# Sequential substitutions in an antibody Fv against a DUF1801 domain-containing protein

The target is a DUF1801 domain-containing protein from Actinomycetes, and the binder is an antibody Fv, numbered sequentially along each chain (VH and VL).

Target: MDEAVRRYRDEIAGPHQPLFDRLHRLILTTCPDAEVALSYGMPTYRVGTRRLNVGAWKHGLSLYVSPNRDGGFSTRHPELAAGKGTIKLSTDAAAGISDKEFQDLIRAALCN

Starting design: VH: EVQLVQSGAEVKKPGASVKVSCKASGYTSTNYQMYWVRQAPGQGLEWIGEIKTWENKINFNEKFKSRATLTVDTSTSTAYLELSSLRSEDTAVYYCARVEIDTYWGQGTLVTVSS VL: DIQMTQSPSSLSASVGDRVTITCKASQNVGHLLAWFQQKPGKAPKGLIRSADLLYSGVPSRFSGSGSGTDFTLTISSLQPEDFATYYCQQFFSIPLTFGQGTKVEIK

Predicted starting complex, target first:
């Protein structure tokens, strides 16, 4: 893990760190070619010109993805959608989302 | 900790160019984002453009795109803003900022454009 | 370009007052908003990142809230050293625009 991304992760509030670790693992196992660094002050995963950003907030994480490239995630989970390409993941809400659902999102965003 | 030190104040005539430097020291990742902002006297903050070393991208506010050049010298950890065809309304303090988790700011460089 | 509109443009308040500054984005920016403090003659200083996360070393009387288009900076008990101009900045899309600023004066 890049040193800056590791520092970012360590500054996430303790209850939300497991969600970051889960998403980080799922991104890299789903898209092994993904690179990660900080961009706009948050962890950003990249394959070619495609990006998935993961940013923390007080009660969880948000994912920033191209609206056309979320694999239908926002349609299936409209309560988590917050405008174009933003998925708001409180830690409690994320606990109800399966790894497969996240992998489908990640694949559509980065490697499909 | 990251420290940003900018070059000194400049006085220029209309039509000239200015090149402001911003040297980073302390913790210096090779993957970083630097942006430039200016502030005219008594005015707010205006974003000029950015360089993102990981993405190898330079982006500008369209207002400045035809006159601004952003470069980095990685061997000296120094970023540069060059602004050409200066006018009196370009009189401002020019800041560099480095975005990591927190945003770090240089001390500012006053550029005065007067005839 | 995303327009960032701050309210009010200026205010006067007494030491100990609760101060609220708002920032409205012309389109959804998620949590990608920061707040900066600028004192006269000084570079801006970061207060809040990600709309509601406090920078290290910033006093706990500062807090941020909001997501999407409507954001608030709150100073719970104004101190004399809080005389400054406050700016929001969105980090969602280039240009990374600032609000026009809110000048806070201590009575």
């Amino acid at each position: 893990m890049d040193e800056a991304v590791r520092r970012y992760r360590d500054e996430i509030a303790g209850p939300h760190q497991p969600l970051f670790d889960r998403l980080h693992r799922l991104i890299l196992t789903t898209c092994p070619d993904a690179e990660v660094a900080l961009s706009y002050g948050m962890p950003t995963y990249r394959v070619g010109t495609r990006r998935l950003n993961v940013g923390a907030w007080k009660h969880g994480l948000s994912l920033y993805v191209s609206p056309n490239r979320d694999g239908g995630f926002s349609t299936r989970h409209p309560e988590l959608a917050a405008g174009k390409g933003t998925i708001k993941l409180s830690t409690d809400a994320a606990a109800g989302i399966s790894d497969k659902e996240f992998q489908d999102l990640i694949r559509a965003a980065l490697c499909n | 900790e990251v420290q940003l030190v900018q070059s000194g104040a400049e006085v220029k005539k209309p039509g000239a160019s200015v090149k402001v430097s911003c040297k980073a020291s302390g913790y210096t990742s090779t993957n970083y984002q630097m942006y430039w902002v200016r502030q005219a006297p008594g005015q707010g903050l205006e974003w000029i453009g950015e360089i993102k070393t990981w993405e190898n991208k330079i982006n500008f506010n369209e207002k400045f795109k035809s006159r601004a050049t952003l470069t980095v010298d990685t061997s000296t950890s120094t970023a540069y803003l060059e602004l050409s065809s200066l006018r009196s309304e370009d009189t401002a303090v020019y800041y560099c900022a480095r975005v990591e988790i927190d945003t770090y700011w240089g001390q500012g460089t006053l550029v005065t454009v007067s005839s | 370009d995303i327009q960032m509109t701050q309210s009010p443009s200026s205010l006067s308040a007494s030491v100990g007052d609760r101060v609220t500054i708002t920032c409205k984005a012309s389109q959804n920016v998620g949590h990608l908003l920061a707040w900066f403090q600028q004192k006269p003659g000084k570079a801006p200083k970061g207060l809040i990142r990600s709309a509601d996360l406090l920078y290290s070393g910033v006093p706990s009387r500062f807090s941020g809230s909001g997501s999407g288009t409507d954001f608030t900076l709150t100073i719970s008990s104004l101190q004399p050293e809080d005389f400054a101009t406050y700016y929001c900045q969105q980090f969602f899309s280039i240009p990374l625009t600032f609000g026009q600023g809110t000048k806070v004066e201590i009575k």

Structures and outcomes alike were computed, not measured: each variant was judged on a model of its complex with the target and on how convincing the modelled interface looked.

## 1. VH Q33K + VL F91N

Under VH Q33K + VL F91N, the interface with the target was predicted to become much weaker, and the starting design remained the running best. In CDR-H1, VH Gln33 had packed against target Tyr40 and hydrogen-bonded to its backbone. In CDR-L3, VL Phe91 had only grazed the same tyrosine. The variant gave no reliable placement for either new side chain. Exchanging an aromatic ring for polar asparagine beside Tyr40 may have contributed.

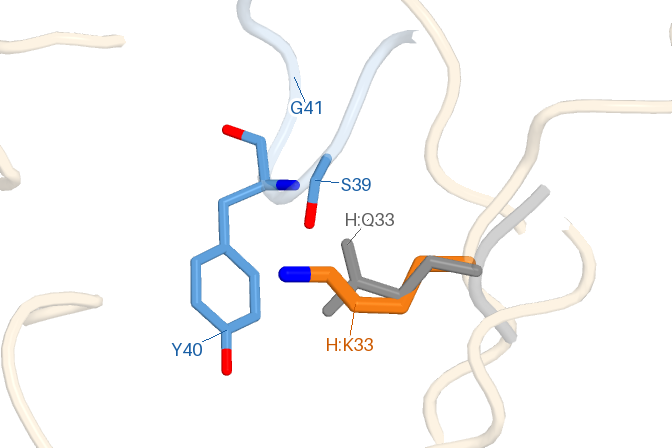
VH Q33K (old side chain gray, new one orange), laid onto the earlier design's pose, with target Ser39, Tyr40 and Gly41 in blue. The close-ups each come from a single predicted structure, whose polar contacts are dashed; the text goes by what most predictions agree on, which may be fewer bonds.

## 2. VH Y27M + VH I101A

Carrying VH Y27M + VH I101A, the binder was probably a much weaker binder than the running best, so neither substitution was kept. VH Tyr27 (CDR-H1) had hydrogen-bonded to target Arg7; Met27 only brushed Arg7 and Glu3. VH Ile101 (CDR-H3) had packed on target Arg7, Tyr8 and Glu11, whereas Ala101 reached only Tyr8. Alanine's smaller side chain probably left part of this helical surface uncovered, though the share of each substitution is unknown.

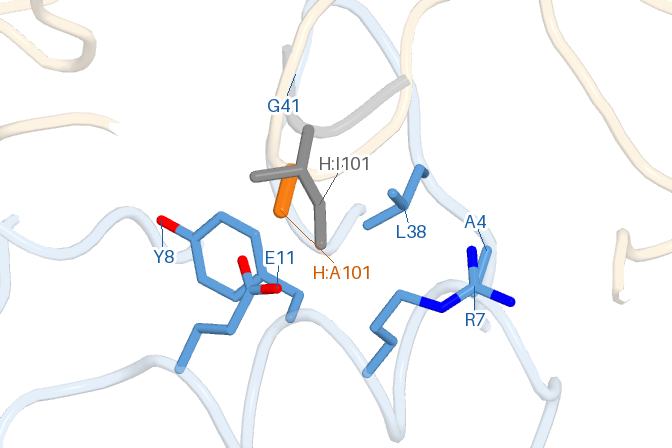
VH I101A beside target Ala4, Arg7, Tyr8, Glu11, Leu38 and Gly41.

## 3. VH I101D + VL L32I

The VH I101D + VL L32I variant of the binder was predicted to lose affinity by a wide margin, and the running best stood. VH Ile101 had covered target Arg7, Tyr8 and Glu11 from CDR-H3, while VL Leu32 (CDR-L1) had packed on target Met42 and Tyr64. Neither replacement could be placed with confidence. Aspartate puts a negative charge where the isoleucine had met Glu11, a plausible source of repulsion; the effect of L32I cannot be separated.

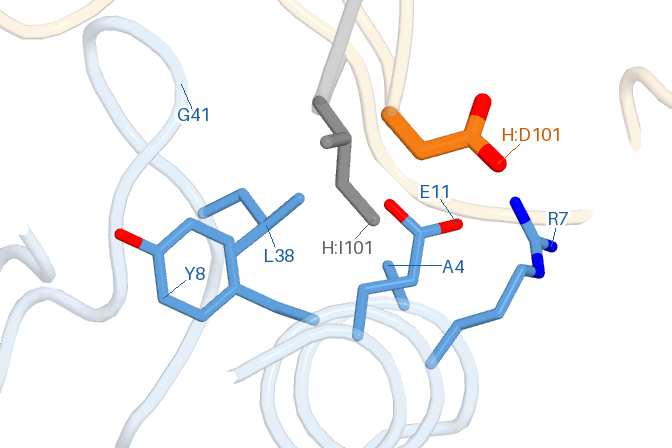
VH I101D, laid onto the earlier design's pose, with target Ala4, Arg7, Tyr8, Glu11, Leu38 and Gly41.

## 4. VH E100I + VL H31Y

The VH E100I + VL H31Y variant showed greatly reduced predicted binding to the target and was set aside. VH Glu100 (CDR-H3) had made only slight contact with target Arg7, Leu38 and Gly41. VL His31 (CDR-L1) had been far busier: it packed on target Trp57 and Lys88, hydrogen-bonded to Ser62, and used its backbone to hydrogen-bond to Tyr64. With no dependable pose for the variant, the contacts do not show which substitution did the damage.

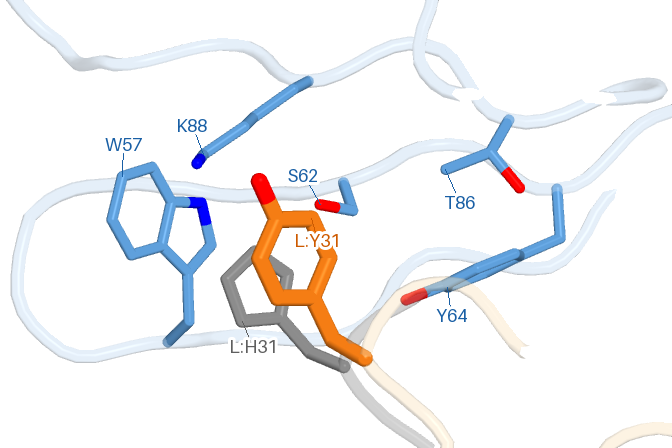
VL H31Y, laid onto the earlier design's pose, with target Trp57, Ser62, Tyr64, Thr86 and Lys88.

## 5. VH Q33I + VL H31L

Logged outcome for VH Q33I + VL H31L: binder likely far looser than the running best, which was retained. The substitutions fell on two well-connected residues, VH Gln33 against target Tyr40 and VL His31 against target Trp57, Ser62, Tyr64 and Lys88. The model offered no trustworthy position for either new side chain. Neither isoleucine nor leucine can hydrogen-bond through its side chain, so the polar contacts of Gln33 and His31 could not be replaced in kind, which may explain part of the loss.

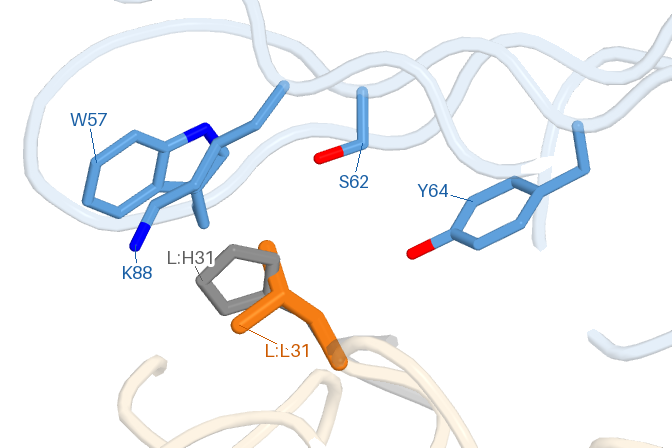
VL H31L, laid onto the earlier design's pose, with target Trp57, Ser62, Tyr64 and Lys88.

## 6. VH Y27E + VL I94N

Were the binder to take on VH Y27E + VL I94N, the expected result would be a large loss of binding; the running best did not change. VH Glu27 held no lasting contact, so the hydrogen bond from Tyr27 to target Arg7 disappeared. In CDR-L3, VL Asn94 gained a hydrogen bond to target Tyr40, which Ile94 had merely skimmed. Elsewhere, VH Glu55 lost its hydrogen bond to target Ser39 and VL Asn28 its packing on Gly83. These modest changes do not fully account for so large a drop.

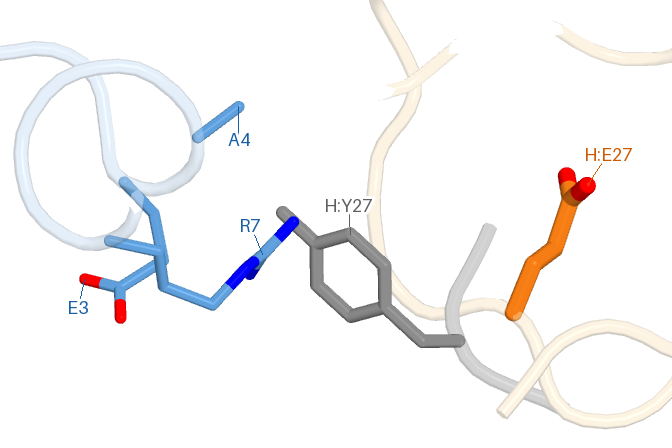
VH Y27E near target Glu3, Ala4 and Arg7.

## 7. VH Q33D + VH W54F

Under VH Q33D + VH W54F, the interface with the target was predicted to become stronger, and this variant became the new running best. VH Asp33 kept the hydrogen bond to the backbone of target Tyr40 and added one to Ser39. In CDR-H2, VH Phe54 still packed on target Glu35, Val36, Ala37, Thr44 and Arg46, also reached Ser39, and kept its backbone hydrogen bond to Arg46. Some contacts with Tyr40 were lost, from VH Glu50, VH Val99 and VL Leu96. Phenylalanine probably suits this strand surface by staying aromatic at a smaller size, but the two substitutions were not tested apart.

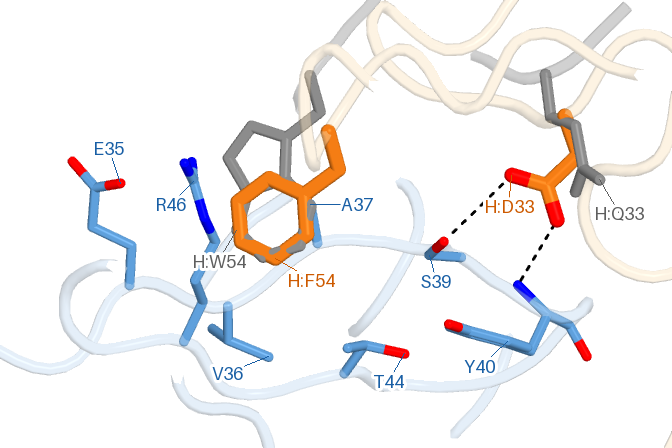
VH Q33D and VH W54F with target Glu35, Val36, Ala37, Ser39, Tyr40, Thr44 and Arg46.

## 8. VH S29Y + VH I101W

Carrying VH S29Y + VH I101W, the binder was probably a much weaker binder than the running best, and it was not carried forward. VH Ser29 (CDR-H1) had lightly touched target Ala4 and Arg7, and VH Ile101 had packed on Arg7 and Tyr8. No believable pose emerged for the two larger aromatic residues. Added bulk against the target's helices is a possible cause, though the model cannot say which residue mattered more.

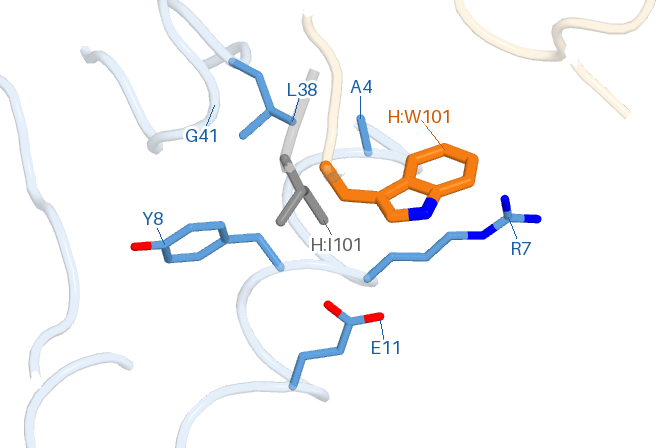
VH I101W with target Ala4, Arg7, Tyr8, Glu11, Leu38 and Gly41.

## 9. VH S29V + VH F54H

The VH S29V + VH F54H variant of the binder was predicted to lose affinity heavily, leaving the running best in place. VH Ser29 had little contact to lose. VH Phe54 had much more, packing along target Glu35, Val36, Ala37, Ser39, Thr44 and Arg46. The variant's side chains could not be positioned reliably. Histidine is more polar than phenylalanine and probably suits the Val36 and Ala37 surface less well, but S29V may also have played a part.

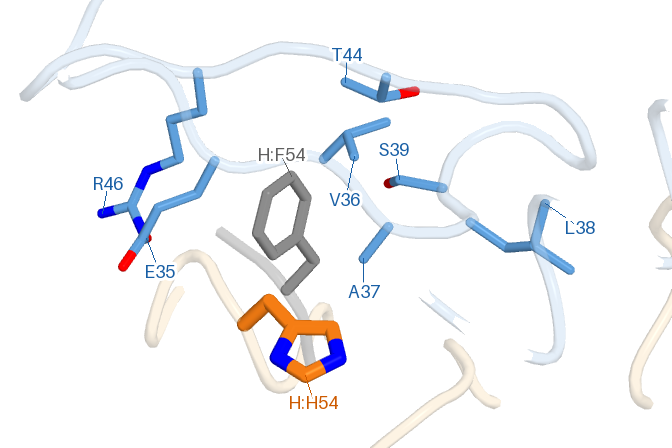
VH F54H, laid onto the earlier design's pose, with target Glu35, Val36, Ala37, Leu38, Ser39, Thr44 and Arg46.

## 10. VH K57E + VL F91Y

The VH K57E + VL F91Y variant showed improved predicted binding to the target and replaced the running best. VH Lys57 (CDR-H2) had no stable partner; Glu57 formed a salt bridge with target Arg51. VL Tyr91 packed on target Tyr40, where Phe91 had made only marginal contact. VH Tyr35 and VH Glu50 also engaged Tyr40, the latter with a hydrogen bond. Opposite charge at Arg51 is a likely benefit, although the two substitutions arrived together and cannot be ranked.

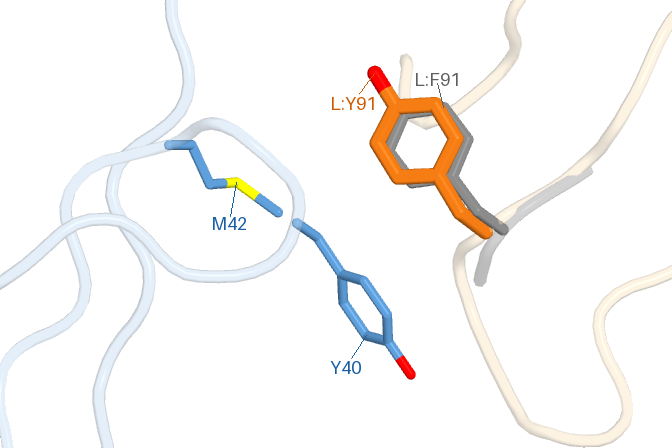
VL F91Y with target Tyr40 and Met42.

## 11. VH D33Y + VL F92Y

Logged outcome for VH D33Y + VL F92Y: binder likely far looser than the running best, which was kept. VH Tyr33 still packed on target Tyr40 but lost Asp33's hydrogen bond to its backbone. VL Tyr92 (CDR-L3) retained Phe92's packing on target Tyr64 and added a hydrogen bond to the backbone of Lys84. Meanwhile VH Lys52 lost its hydrogen bond to Ser39, and VH Glu55 its salt bridge with Arg51. The larger residue at VH 33 may have disturbed these neighbors.

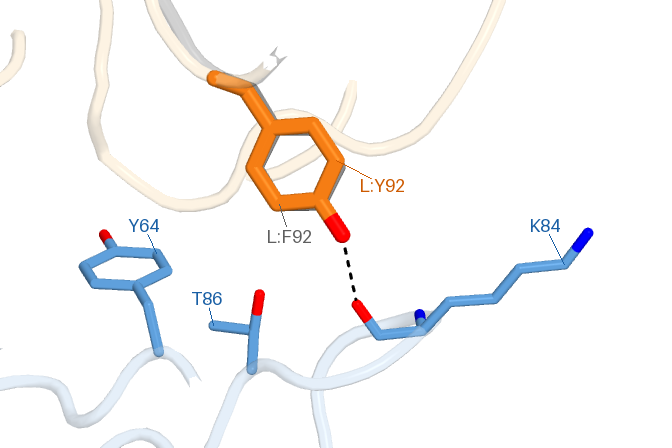
VL F92Y with target Tyr64, Lys84 and Thr86.

## 12. VH Y27S + VL N28G

Were the binder to take on VH Y27S + VL N28G, the expected result would be essentially no change in binding, and the running best stayed as it was. By this stage VH Tyr27 no longer held a steady contact with the target, and neither did Ser27. In CDR-L1, VL Asn28 had packed on target Gly83, a contact that Gly28 gave up. That small contact was apparently dispensable.

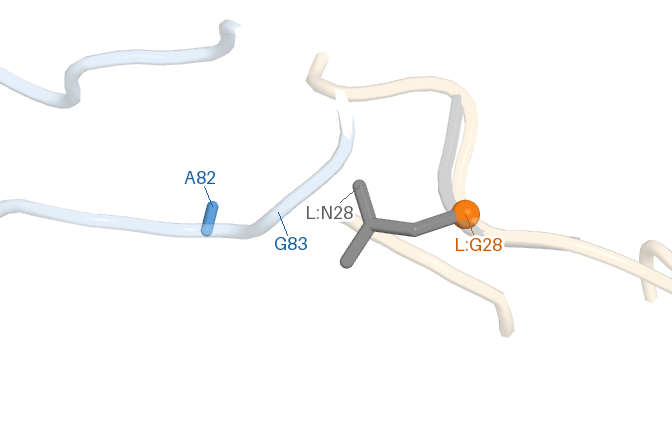
VL N28G with target Ala82 and Gly83.

## 13. VH N31S + VH Y35F

Under VH N31S + VH Y35F, the interface with the target was predicted to become neither clearly stronger nor clearly weaker, so the running best was left unaltered. Both positions lie in CDR-H1. VH Asn31 had packed on target Ala37, while Ser31 made only faint contact with Ala37 and Leu38. VH Phe35 packed on target Tyr40 just as Tyr35 had. The aromatic ring, rather than the hydroxyl, probably matters at position 35.

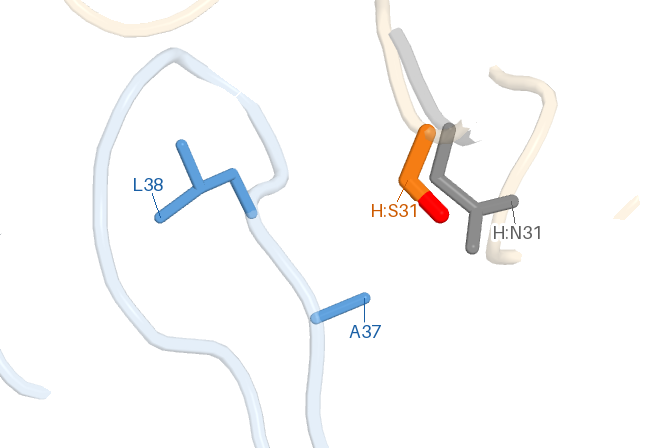
VH N31S with target Ala37 and Leu38.

## 14. VL G30V + VL S50F

Carrying VL G30V + VL S50F, the binder was probably a much weaker binder than the running best, and both substitutions were dropped. VL Val30 (CDR-L1) packed on target Thr86, which Gly30 had only approached. VL Phe50 (CDR-L2) packed on target Met42 but lost Ser50's hydrogen bond to the backbone of Ala56, a bond its side chain cannot make. VH Tyr35 and VH Glu50 also lost their contacts with Tyr40. The new nonpolar packing evidently did not compensate.

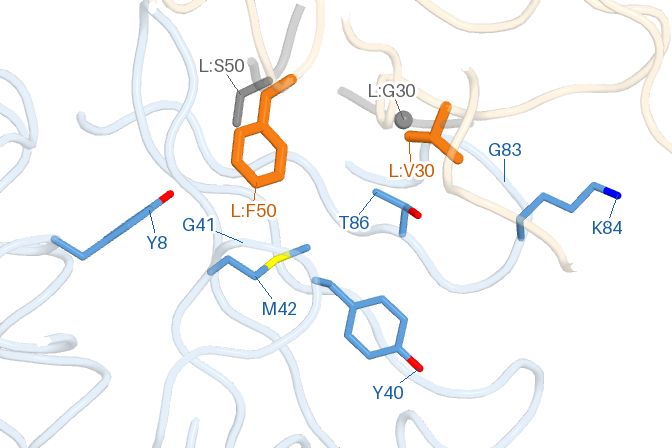
VL G30V and VL S50F with target Tyr8, Tyr40, Gly41, Met42, Gly83, Lys84 and Thr86.

## 15. VL L32F + VL S50H

The VL L32F + VL S50H variant of the binder was predicted to lose affinity by a large margin, and the running best held. VL Phe32 packed on target Met42 and Tyr64, as Leu32 had. VL His50 moved onto Met42 and, like Phe50 before it, gave up the hydrogen bond to the backbone of Ala56. VL His31 and VL Phe92 both lost contacts with Tyr64, while VL Asn28 exchanged Gly83 for Ala82 and Lys84. A side chain larger than serine at VL 50 may be poorly accommodated.

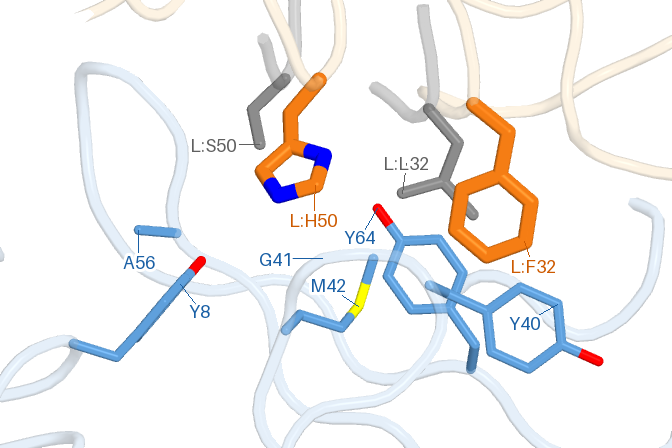
VL L32F and VL S50H with target Tyr8, Tyr40, Gly41, Met42, Ala56 and Tyr64.

## 16. VH N31S + VH E100D

The VH N31S + VH E100D variant showed plainly reduced predicted binding to the target and was not adopted. VH Glu100 had shared a backbone-to-backbone hydrogen bond with target Gly41; Asp100 instead formed a salt bridge with Arg7. Contacts from VH Tyr35 and VH Glu50 to Tyr40 vanished. Because N31S had been neutral alongside Y35F, E100D is the likelier source of the loss, with the new salt bridge failing to offset what disappeared.

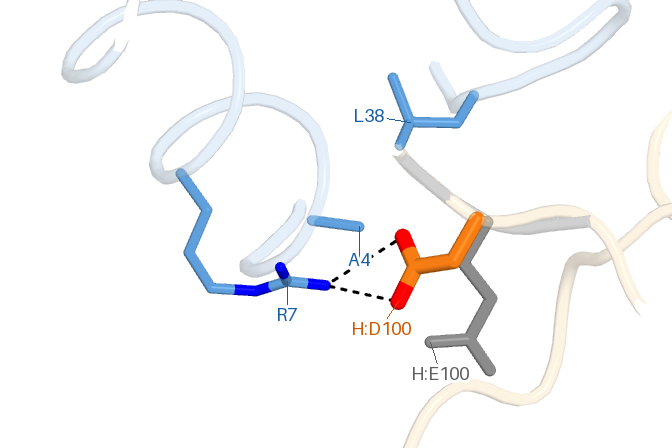
VH E100D with target Ala4, Arg7 and Leu38.

## 17. VH I101Y + VL G30W

Logged outcome for VH I101Y + VL G30W: binder likely far looser than the running best, which again remained. Locally both residues gained contacts. VH Tyr101 packed on target Arg7, Tyr8 and Glu11 and hydrogen-bonded to Glu11, while VL Trp30 packed on Tyr64, Ala82, Thr86 and Lys88. Yet VH Tyr35 and VH Glu50 lost their hold on Tyr40. The added bulk may have cost more than it gained, but the contacts alone do not prove it.

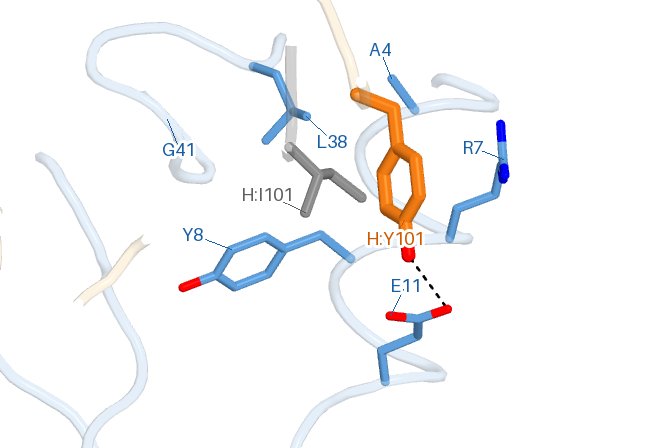
VH I101Y with target Ala4, Arg7, Tyr8, Glu11, Leu38 and Gly41.

## 18. VH T30S + VL H31F

Were the binder to take on VH T30S + VL H31F, the expected result would be little or no change in binding, and the running best was not replaced. VH residue 30 (CDR-H1) had no steady target contact before or after. VL Phe31 kept the packing on target Trp57 and Lys88 and the backbone hydrogen bond to Tyr64; it exchanged His31's hydrogen bond to Ser62 for packing on that residue. An aromatic ring is probably sufficient here.

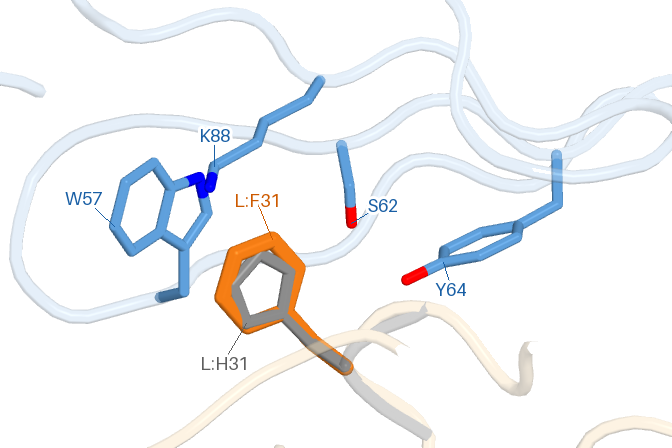
VL H31F with target Trp57, Ser62, Tyr64 and Lys88.

## Final design

The overall best was the variant from trial 10, which differs from the start by VH Q33D, VH W54F, VH K57E and VL F91Y. It was predicted to bind far better than the starting design.

Final design: VH: EVQLVQSGAEVKKPGASVKVSCKASGYTSTNYDMYWVRQAPGQGLEWIGEIKTFENEINFNEKFKSRATLTVDTSTSTAYLELSSLRSEDTAVYYCARVEIDTYWGQGTLVTVSS VL: DIQMTQSPSSLSASVGDRVTITCKASQNVGHLLAWFQQKPGKAPKGLIRSADLLYSGVPSRFSGSGSGTDFTLTISSLQPEDFATYYCQQYFSIPLTFGQGTKVEIK

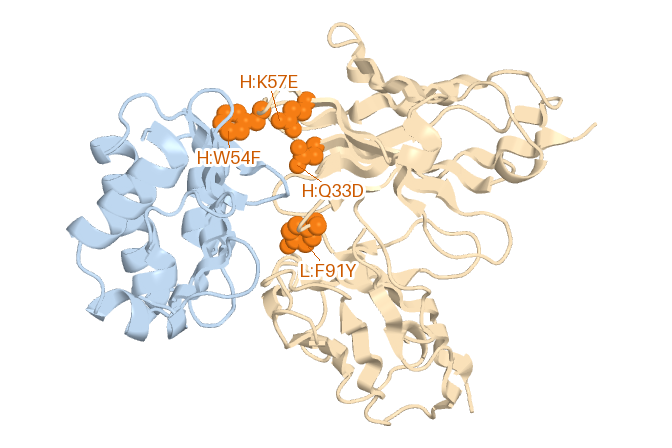
The whole final complex, target pale blue and binder pale orange, with the side chains that differ from the start as orange spheres.

## What this target wants from a binder

The predictions favor a binder that surrounds target Tyr40. VH 33 appears to need a compact side chain able to hydrogen-bond to the Tyr40 backbone: aspartate featured in a gain, while lysine, isoleucine and tyrosine all accompanied large losses. Aromatic residues suit VH 35 and VL 91, and VH Glu50 adds a hydrogen bond.

On the strand surface around Val36 and Ala37, VH 54 favors an aromatic, nonpolar residue, with phenylalanine the best supported. Acidic residues at VH 55 and VH 57 suit Arg51. Against the helix bearing Arg7, Tyr8 and Glu11, VH Ile101 is best left alone, since alanine, aspartate, tryptophan and tyrosine each coincided with a large predicted loss. VH Glu100 also merits keeping.

In VL, serine at 50 and glycine at 30 are the safer choices, as larger replacements accompanied losses at both. Position 31 accepts histidine or phenylalanine. VH 27, 30 and 31 and VL 28 appear tolerant in the final context, offering room for change but little expected gain.

Most substitutions were tested in pairs, so these preferences remain provisional. The broad caution is that a new local contact is no guarantee of better predicted binding if contacts around Tyr40 are lost in exchange.